The target was a cold-shock protein from Enterococcus.

Target sequence: MSIELERSLELRKLHLEKEDQECNHEYEKEFFNDIPTGDYACKKCGKSISKSFYIELMKVKQALD

Starting minibinder sequence: GRSALDYLREMVALILEATADDDSPEAQVIRSSATFLLENAKYADPYKKIFLLAFNGAVYVERRAPGSGRKRAIVDRMAAVVDEVLAQ

Co-folded model of the target and the binder:
């Protein structure tokens, strides 16, 4: 699954207009014109995190299971 | 020095110049996506956008104008902008 940077920015703008309410993030690899941006972005609110942070986040989630 | 927004504006102008004579769907997407990034500068890291535009320009010229010295010079200026950003 993947998300385009333009889409994640649209979601980010909309989410901030709603006062940046809490989101149960679902991160996806982010691309710009077929080029990986180096980030992951939430498909619900557009919040962007680095690949390295995403990897650490997934390790923590796996350890809690 | 120059602000990240000023560098982003220059990068957008450069990629619009590099693609200006190309009416293909690919070039149209490149122009519209570059304009979109500038219009939405405050919702993402501007340095990420600067680097992405430089890569997009280099890929564009390689694919669609590999023999164009003029467009290669534009891409060289984009790389110089990246160097200026990194030197700050």
């Amino acid at each position: 699954m993947s998300i385009e940077l333009e889409r994640s920015l649209e979601l980010r703008k909309l989410h901030l207009e709603k006062e940046d309410q809490e989101c149960n993030h679902e991160y996806e690899k982010e691309f710009f014109n077929d080029i990986p941006t180096g980030d992951y972005a939430c498909k619900k609110c557009g919040k962007s995190i680095s690949k390295s942070f995403y990897i650490e986040l997934m390790k923590v989630k796996q350890a809690l299971d | 020095g120059r602000s990240a927004l000023d560098y982003l504006r220059e990068m957008v102008a450069l990629i619009l110049e590099a693609t200006a004579d190309d009416d293909s769907p690919e070039a149209q997407v490149i122009r519209s996506s570059a304009t979109f990034l500038l219009e939405n500068a405050k919702y993402a890291d501007p340095y990420k956008k600067i680097f992405l535009l430089a890569f997009n320009g280099a890929v564009y010229v390689e694919r669609r104008a590999p023999g164009s010295g003029r467009k290669r010079a534009i891409v060289d200026r984009m790389a110089a902008v990246v160097d200026e950003v990194l030197a700050q």

All structures and binding outcomes described here were computed predictions, not measurements.

## Trial 1: positions 30, 43 and 44

Our model suggested that mutating I to V at position 30, Y to D at position 43 and A to E at position 44 hindered recognition of the target. In the starting binder, Y43 on helix 2 lay against target K13 and L16, while I30 and the loop residue A44 only grazed the target. The variant could not be placed reliably. Losing the aromatic ring was a plausible cause, though no mutation was isolated.

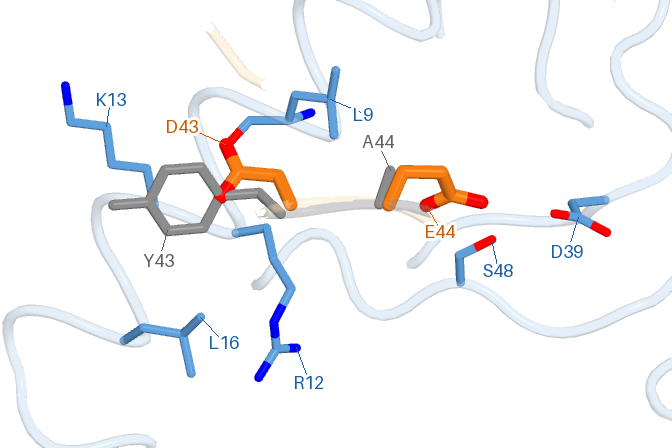
Y to D at position 43 and A to E at position 44, overlaid on the earlier pose, with old side chains gray, new ones orange and target residues, including L9, R12, K13 and L16, blue. Each close-up shows one of several predicted models, with close polar atoms joined by dashes; a bond that most other predictions lack is treated as absent in the text.

## Trial 2: positions 36 and 48

Next to the running best, the variant with F to R at position 36 and K to Q at position 48 was predicted to bind worse. Binder F36 had covered target E6 and L9, and K48 on helix 3 had formed salt bridges with target E30 and D39. No dependable pose emerged, but neutral glutamine could not have preserved that charge pairing.

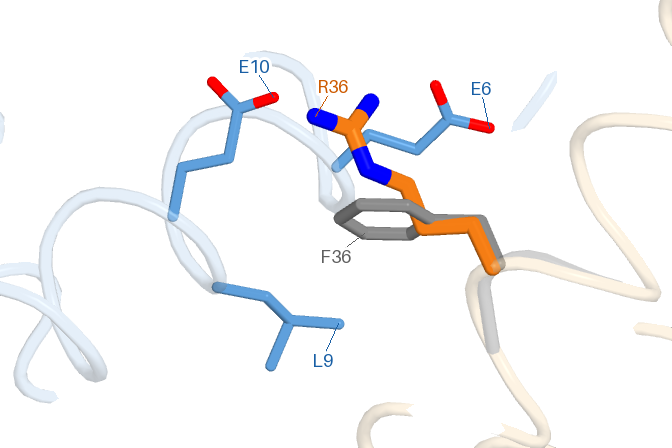
F to R at position 36, overlaid on the earlier pose beside target E6, L9 and E10.

## Trial 3: position 29

V to R at position 29 yielded a much tighter predicted binder and became the running best. The valine, on helix 2, had scarcely reached target N33, whereas arginine rested against it. The longer side chain probably spanned a gap to this target loop.

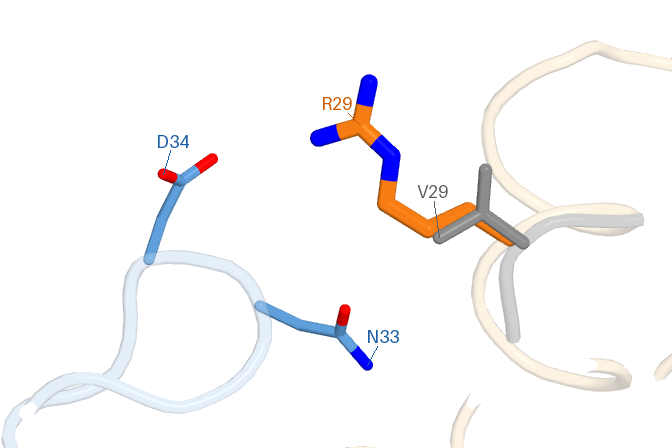
V to R at position 29, with target N33 and D34.

## Trial 4: positions 36, 43 and 48

Modelling placed the combination of F to I at position 36, Y to Q at position 43 and K to R at position 48 far below the running best. It removed two rings that had lain along the target helix from E6 to L16, and reshaped the positive side chain facing target E30 and D39. Without a trustworthy pose, the cause remained open.

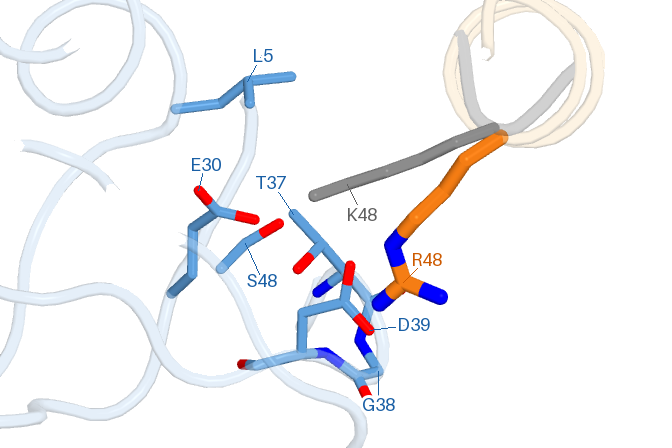
K to R at position 48, overlaid on the earlier pose near target E30, T37 and D39.

## Trial 5: positions 49 and 55

Our model suggested that K to M at position 49 with F to A at position 55, both on helix 3, enhanced recognition, and both were carried forward. Methionine, like lysine, only brushed target L9, while alanine kept the contact with target I35, suggesting that a large ring was unnecessary there. Binder Y43 also gained a backbone hydrogen bond to target R12. Neither mutation could be credited alone.

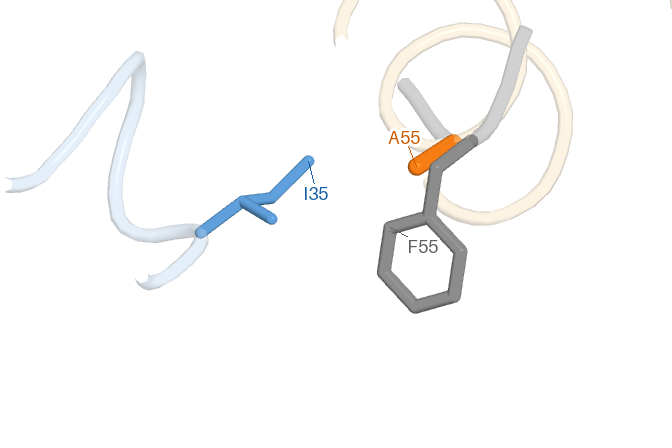
F to A at position 55, with target I35.

## Trial 6: positions 33, 37 and 43

Compared with the running best, the variant with S to H at position 33, L to W at position 37 and Y to D at position 43 was predicted to bind far worse. On helix 2, S33 had touched target F32 and hydrogen-bonded to target N33, and L37 had nestled against target L5 and F32. The model found no convincing pose. Crowding around target F32, loss of the tyrosine, or both may have been responsible.

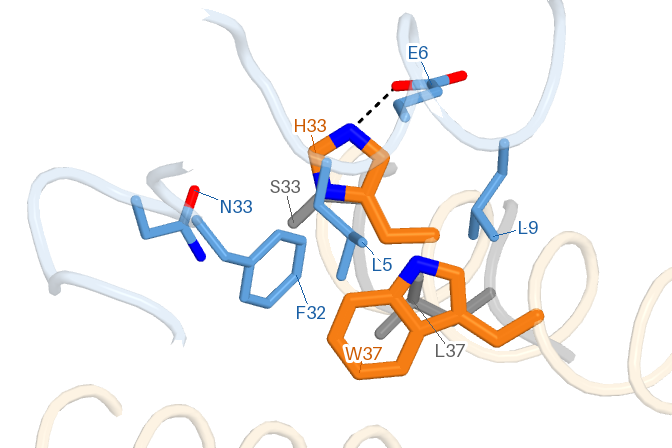
S to H at position 33 and L to W at position 37, with target L5, F32 and N33.

## Trial 7: positions 29 and 36

Predicted affinity after R to Y at position 29 and F to R at position 36 stood below that of the running best. Binder Y29 lay against target N33 and hydrogen-bonded to target E6, giving up the arginine's hydrogen bond to N33. Binder R36 traded packing on target E6, L9 and E10 for a salt bridge with E6. The new polar contacts apparently did not repay these losses.

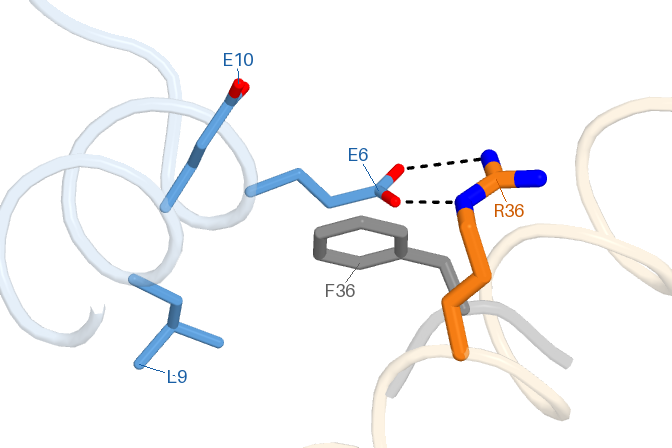
F to R at position 36, with target E6, L9 and E10.

## Trial 8: positions 33 and 36

S to H at position 33 with F to Y at position 36 yielded a far looser binder in the model. Histidine kept contact with target F32 and N33 and added a hydrogen bond to E6, while tyrosine no longer reached target E10. Binder V59 replaced A55 against target I35, and Y43 lost its bond to target R12. The added bulk may have shifted how the binder sat.

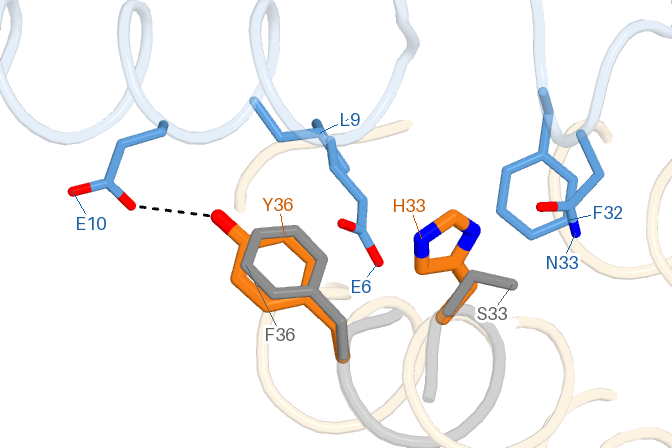
S to H at position 33 and F to Y at position 36, with target E6, L9, F32 and N33.

## Trial 9: positions 49 and 52

The prediction placed M to S at position 49 with L to V at position 52 below the running best. Serine lost the faint contact with target L9, and binder Y43 lost its bond to target R12. Valine, on helix 3, still met target F32 and T37, but being shorter than leucine it probably filled that space less well.

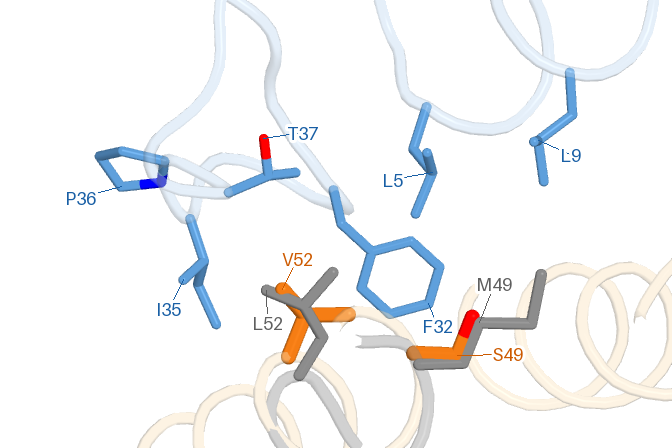
M to S at position 49 and L to V at position 52, with target L9, F32 and T37.

## Trial 10: position 33

Our model suggested that S to Q at position 33 hindered recognition. Glutamine retained the contacts with target F32 and N33 and added a hydrogen bond to E6. However, binder Y43 lost its bond to target R12, and binder N56 moved off target I35. As with histidine, a larger residue here seemed to disturb the fit elsewhere.

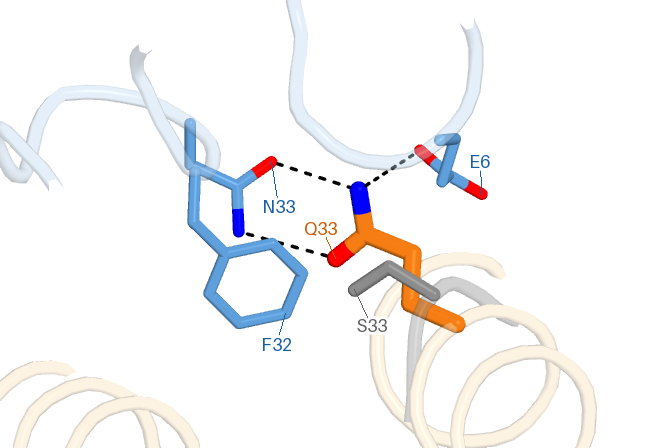
S to Q at position 33, with target E6, F32 and N33.

## Trial 11: position 56

Next to the running best, the variant with N to Y at position 56 was expected to bind worse. Both residues, on helix 3, contacted target F32 and I35 and hydrogen-bonded to target N33. With tyrosine, however, binder A55 left target I35 and Y43 lost its bond to target R12, suggesting that the ring was accommodated at a cost.

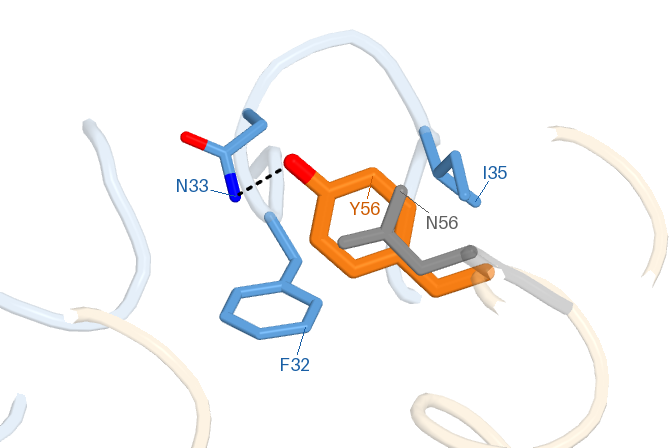
N to Y at position 56, with target F32, N33 and I35.

## Trial 12: positions 29 and 37

Computed affinity after R to H at position 29 and L to W at position 37 fell far below that of the running best. The variant had no reliable pose. Histidine may have been too short to replace the arginine's hydrogen bond to target N33, and tryptophan too large for the leucine's place against target L5 and F32.

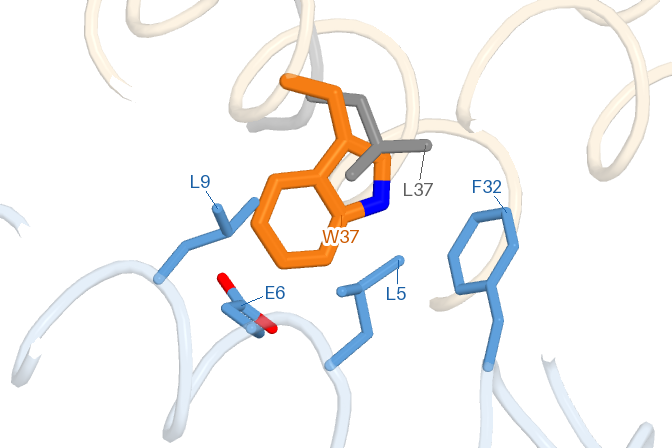
L to W at position 37, with target L5, E6, L9 and F32.

## Trial 13: positions 43 and 53

Y to M at position 43 with L to Y at position 53 yielded a much looser predicted binder. Methionine preserved the contacts with target R12, K13 and L16, and the new tyrosine on helix 3 still met target F32. Binder F36 lost target E10, while M49 gained target L5. These modest changes did not explain so large a drop.

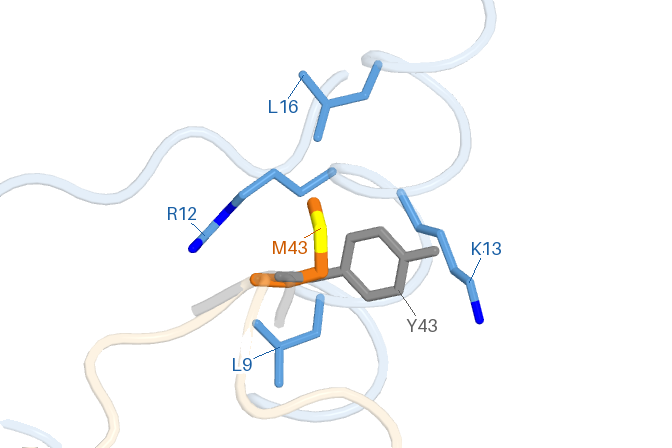
Y to M at position 43, with target R12, K13 and L16.

## Trial 14: positions 30, 36 and 44

Modelling placed I to T at position 30, F to H at position 36 and A to D at position 44 together above the running best, and all three were carried forward. Binder D44 kept the alanine's contact with target L9 and added a salt bridge to target R12, despite lying near the target's acidic E30 and D39. Binder H36 still covered target E6 and L9, though not E10, and T30 made no lasting contact. The salt bridge was a plausible contributor, but it was not tested alone.

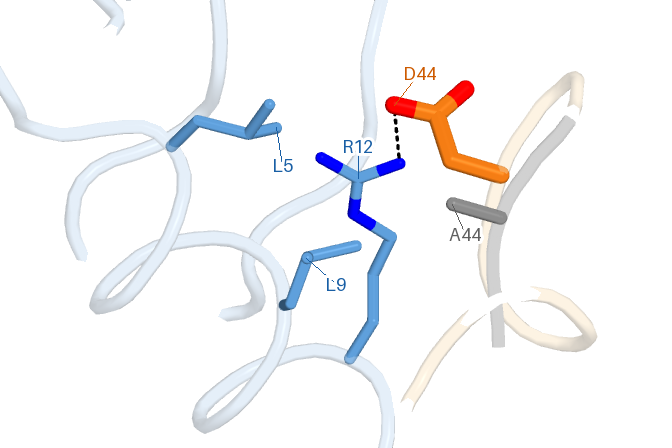
A to D at position 44, with target L5, L9 and R12.

## Trial 15: position 43

Our model suggested that Y to D at position 43 greatly hindered recognition. Tyrosine had leaned on target K13 and made the backbone hydrogen bond to target R12, whereas aspartate only skimmed K13. New hydrogen bonds from binder S33 and H36 to target E6, and from N40 to target K13, did not compensate. Even beside basic target residues, broad packing seemed more valuable here than negative charge.

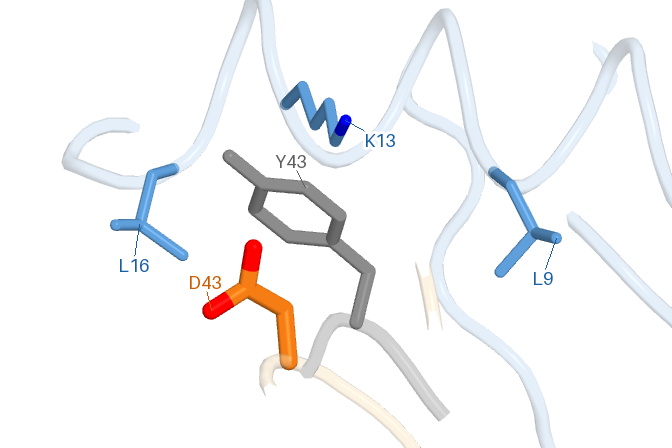
Y to D at position 43, with target L9, K13 and L16.

## Trial 16: positions 43 and 44

Against the running best, the variant with Y to S at position 43 and D to G at position 44 was predicted to bind far worse. Both small residues merely grazed target L9, their contacts with target R12 and K13 vanished, and binder H36 slipped off L9. This end of the binder probably lost much of its hold on the target helix.

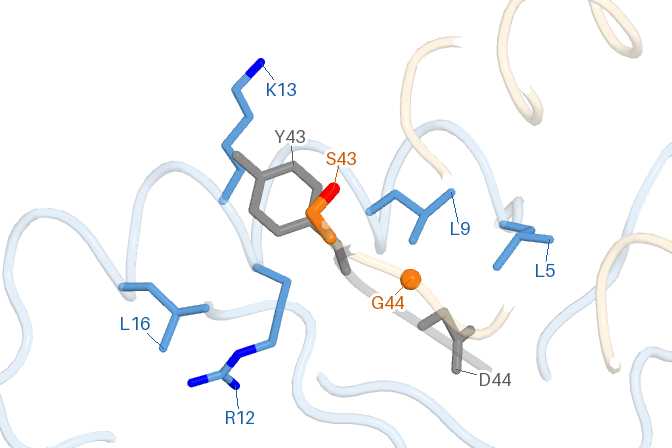
Y to S at position 43 and D to G at position 44, with target L9, R12 and K13.

## The overall best design

The variant from trial 14 was the overall best, with a confidently modelled interface and predicted binding far better than the start. It carried R29, T30, H36, D44, M49 and A55.

Final sequence: GRSALDYLREMVALILEATADDDSPEAQRTRSSATHLLENAKYDDPYKMIFLLAANGAVYVERRAPGSGRKRAIVDRMAAVVDEVLAQ

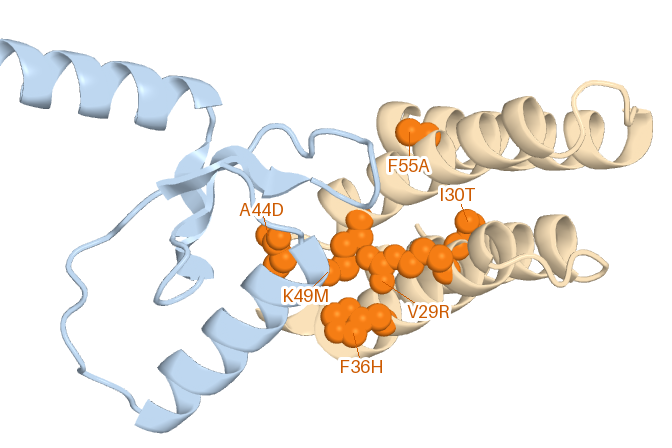
The whole final complex, with the target pale blue, the binder pale orange and side chains that differ from the start as orange spheres.

## What the predictions favored

Around the target loop from F32 to T37, the predictions favored binder leucines at positions 37, 52 and 53 against F32, and compact polar S33 and N56 hydrogen-bonding to target N33. A long arginine at position 29 gave the only gain traced to a single mutation, and in the final model it reached both N33 and E6 of the target. Alanine sufficed at position 55.

Along the target helix, they favored tyrosine at binder position 43 and a ring such as histidine or phenylalanine at 36, with M49 also meeting target L9. Charge pairs completed the interface: binder D44 with target R12, K48 with target E30 and D39, and R63 with target D34.

The clearest things to avoid were aspartate at position 43, a larger residue at 33 and tyrosine at 56. Arginine at 36, tryptophan at 37 and replacements of K48, L52 or L53 also fared poorly, though only tested in combinations. An extra hydrogen bond did not improve predicted binding when it came at the expense of existing packing.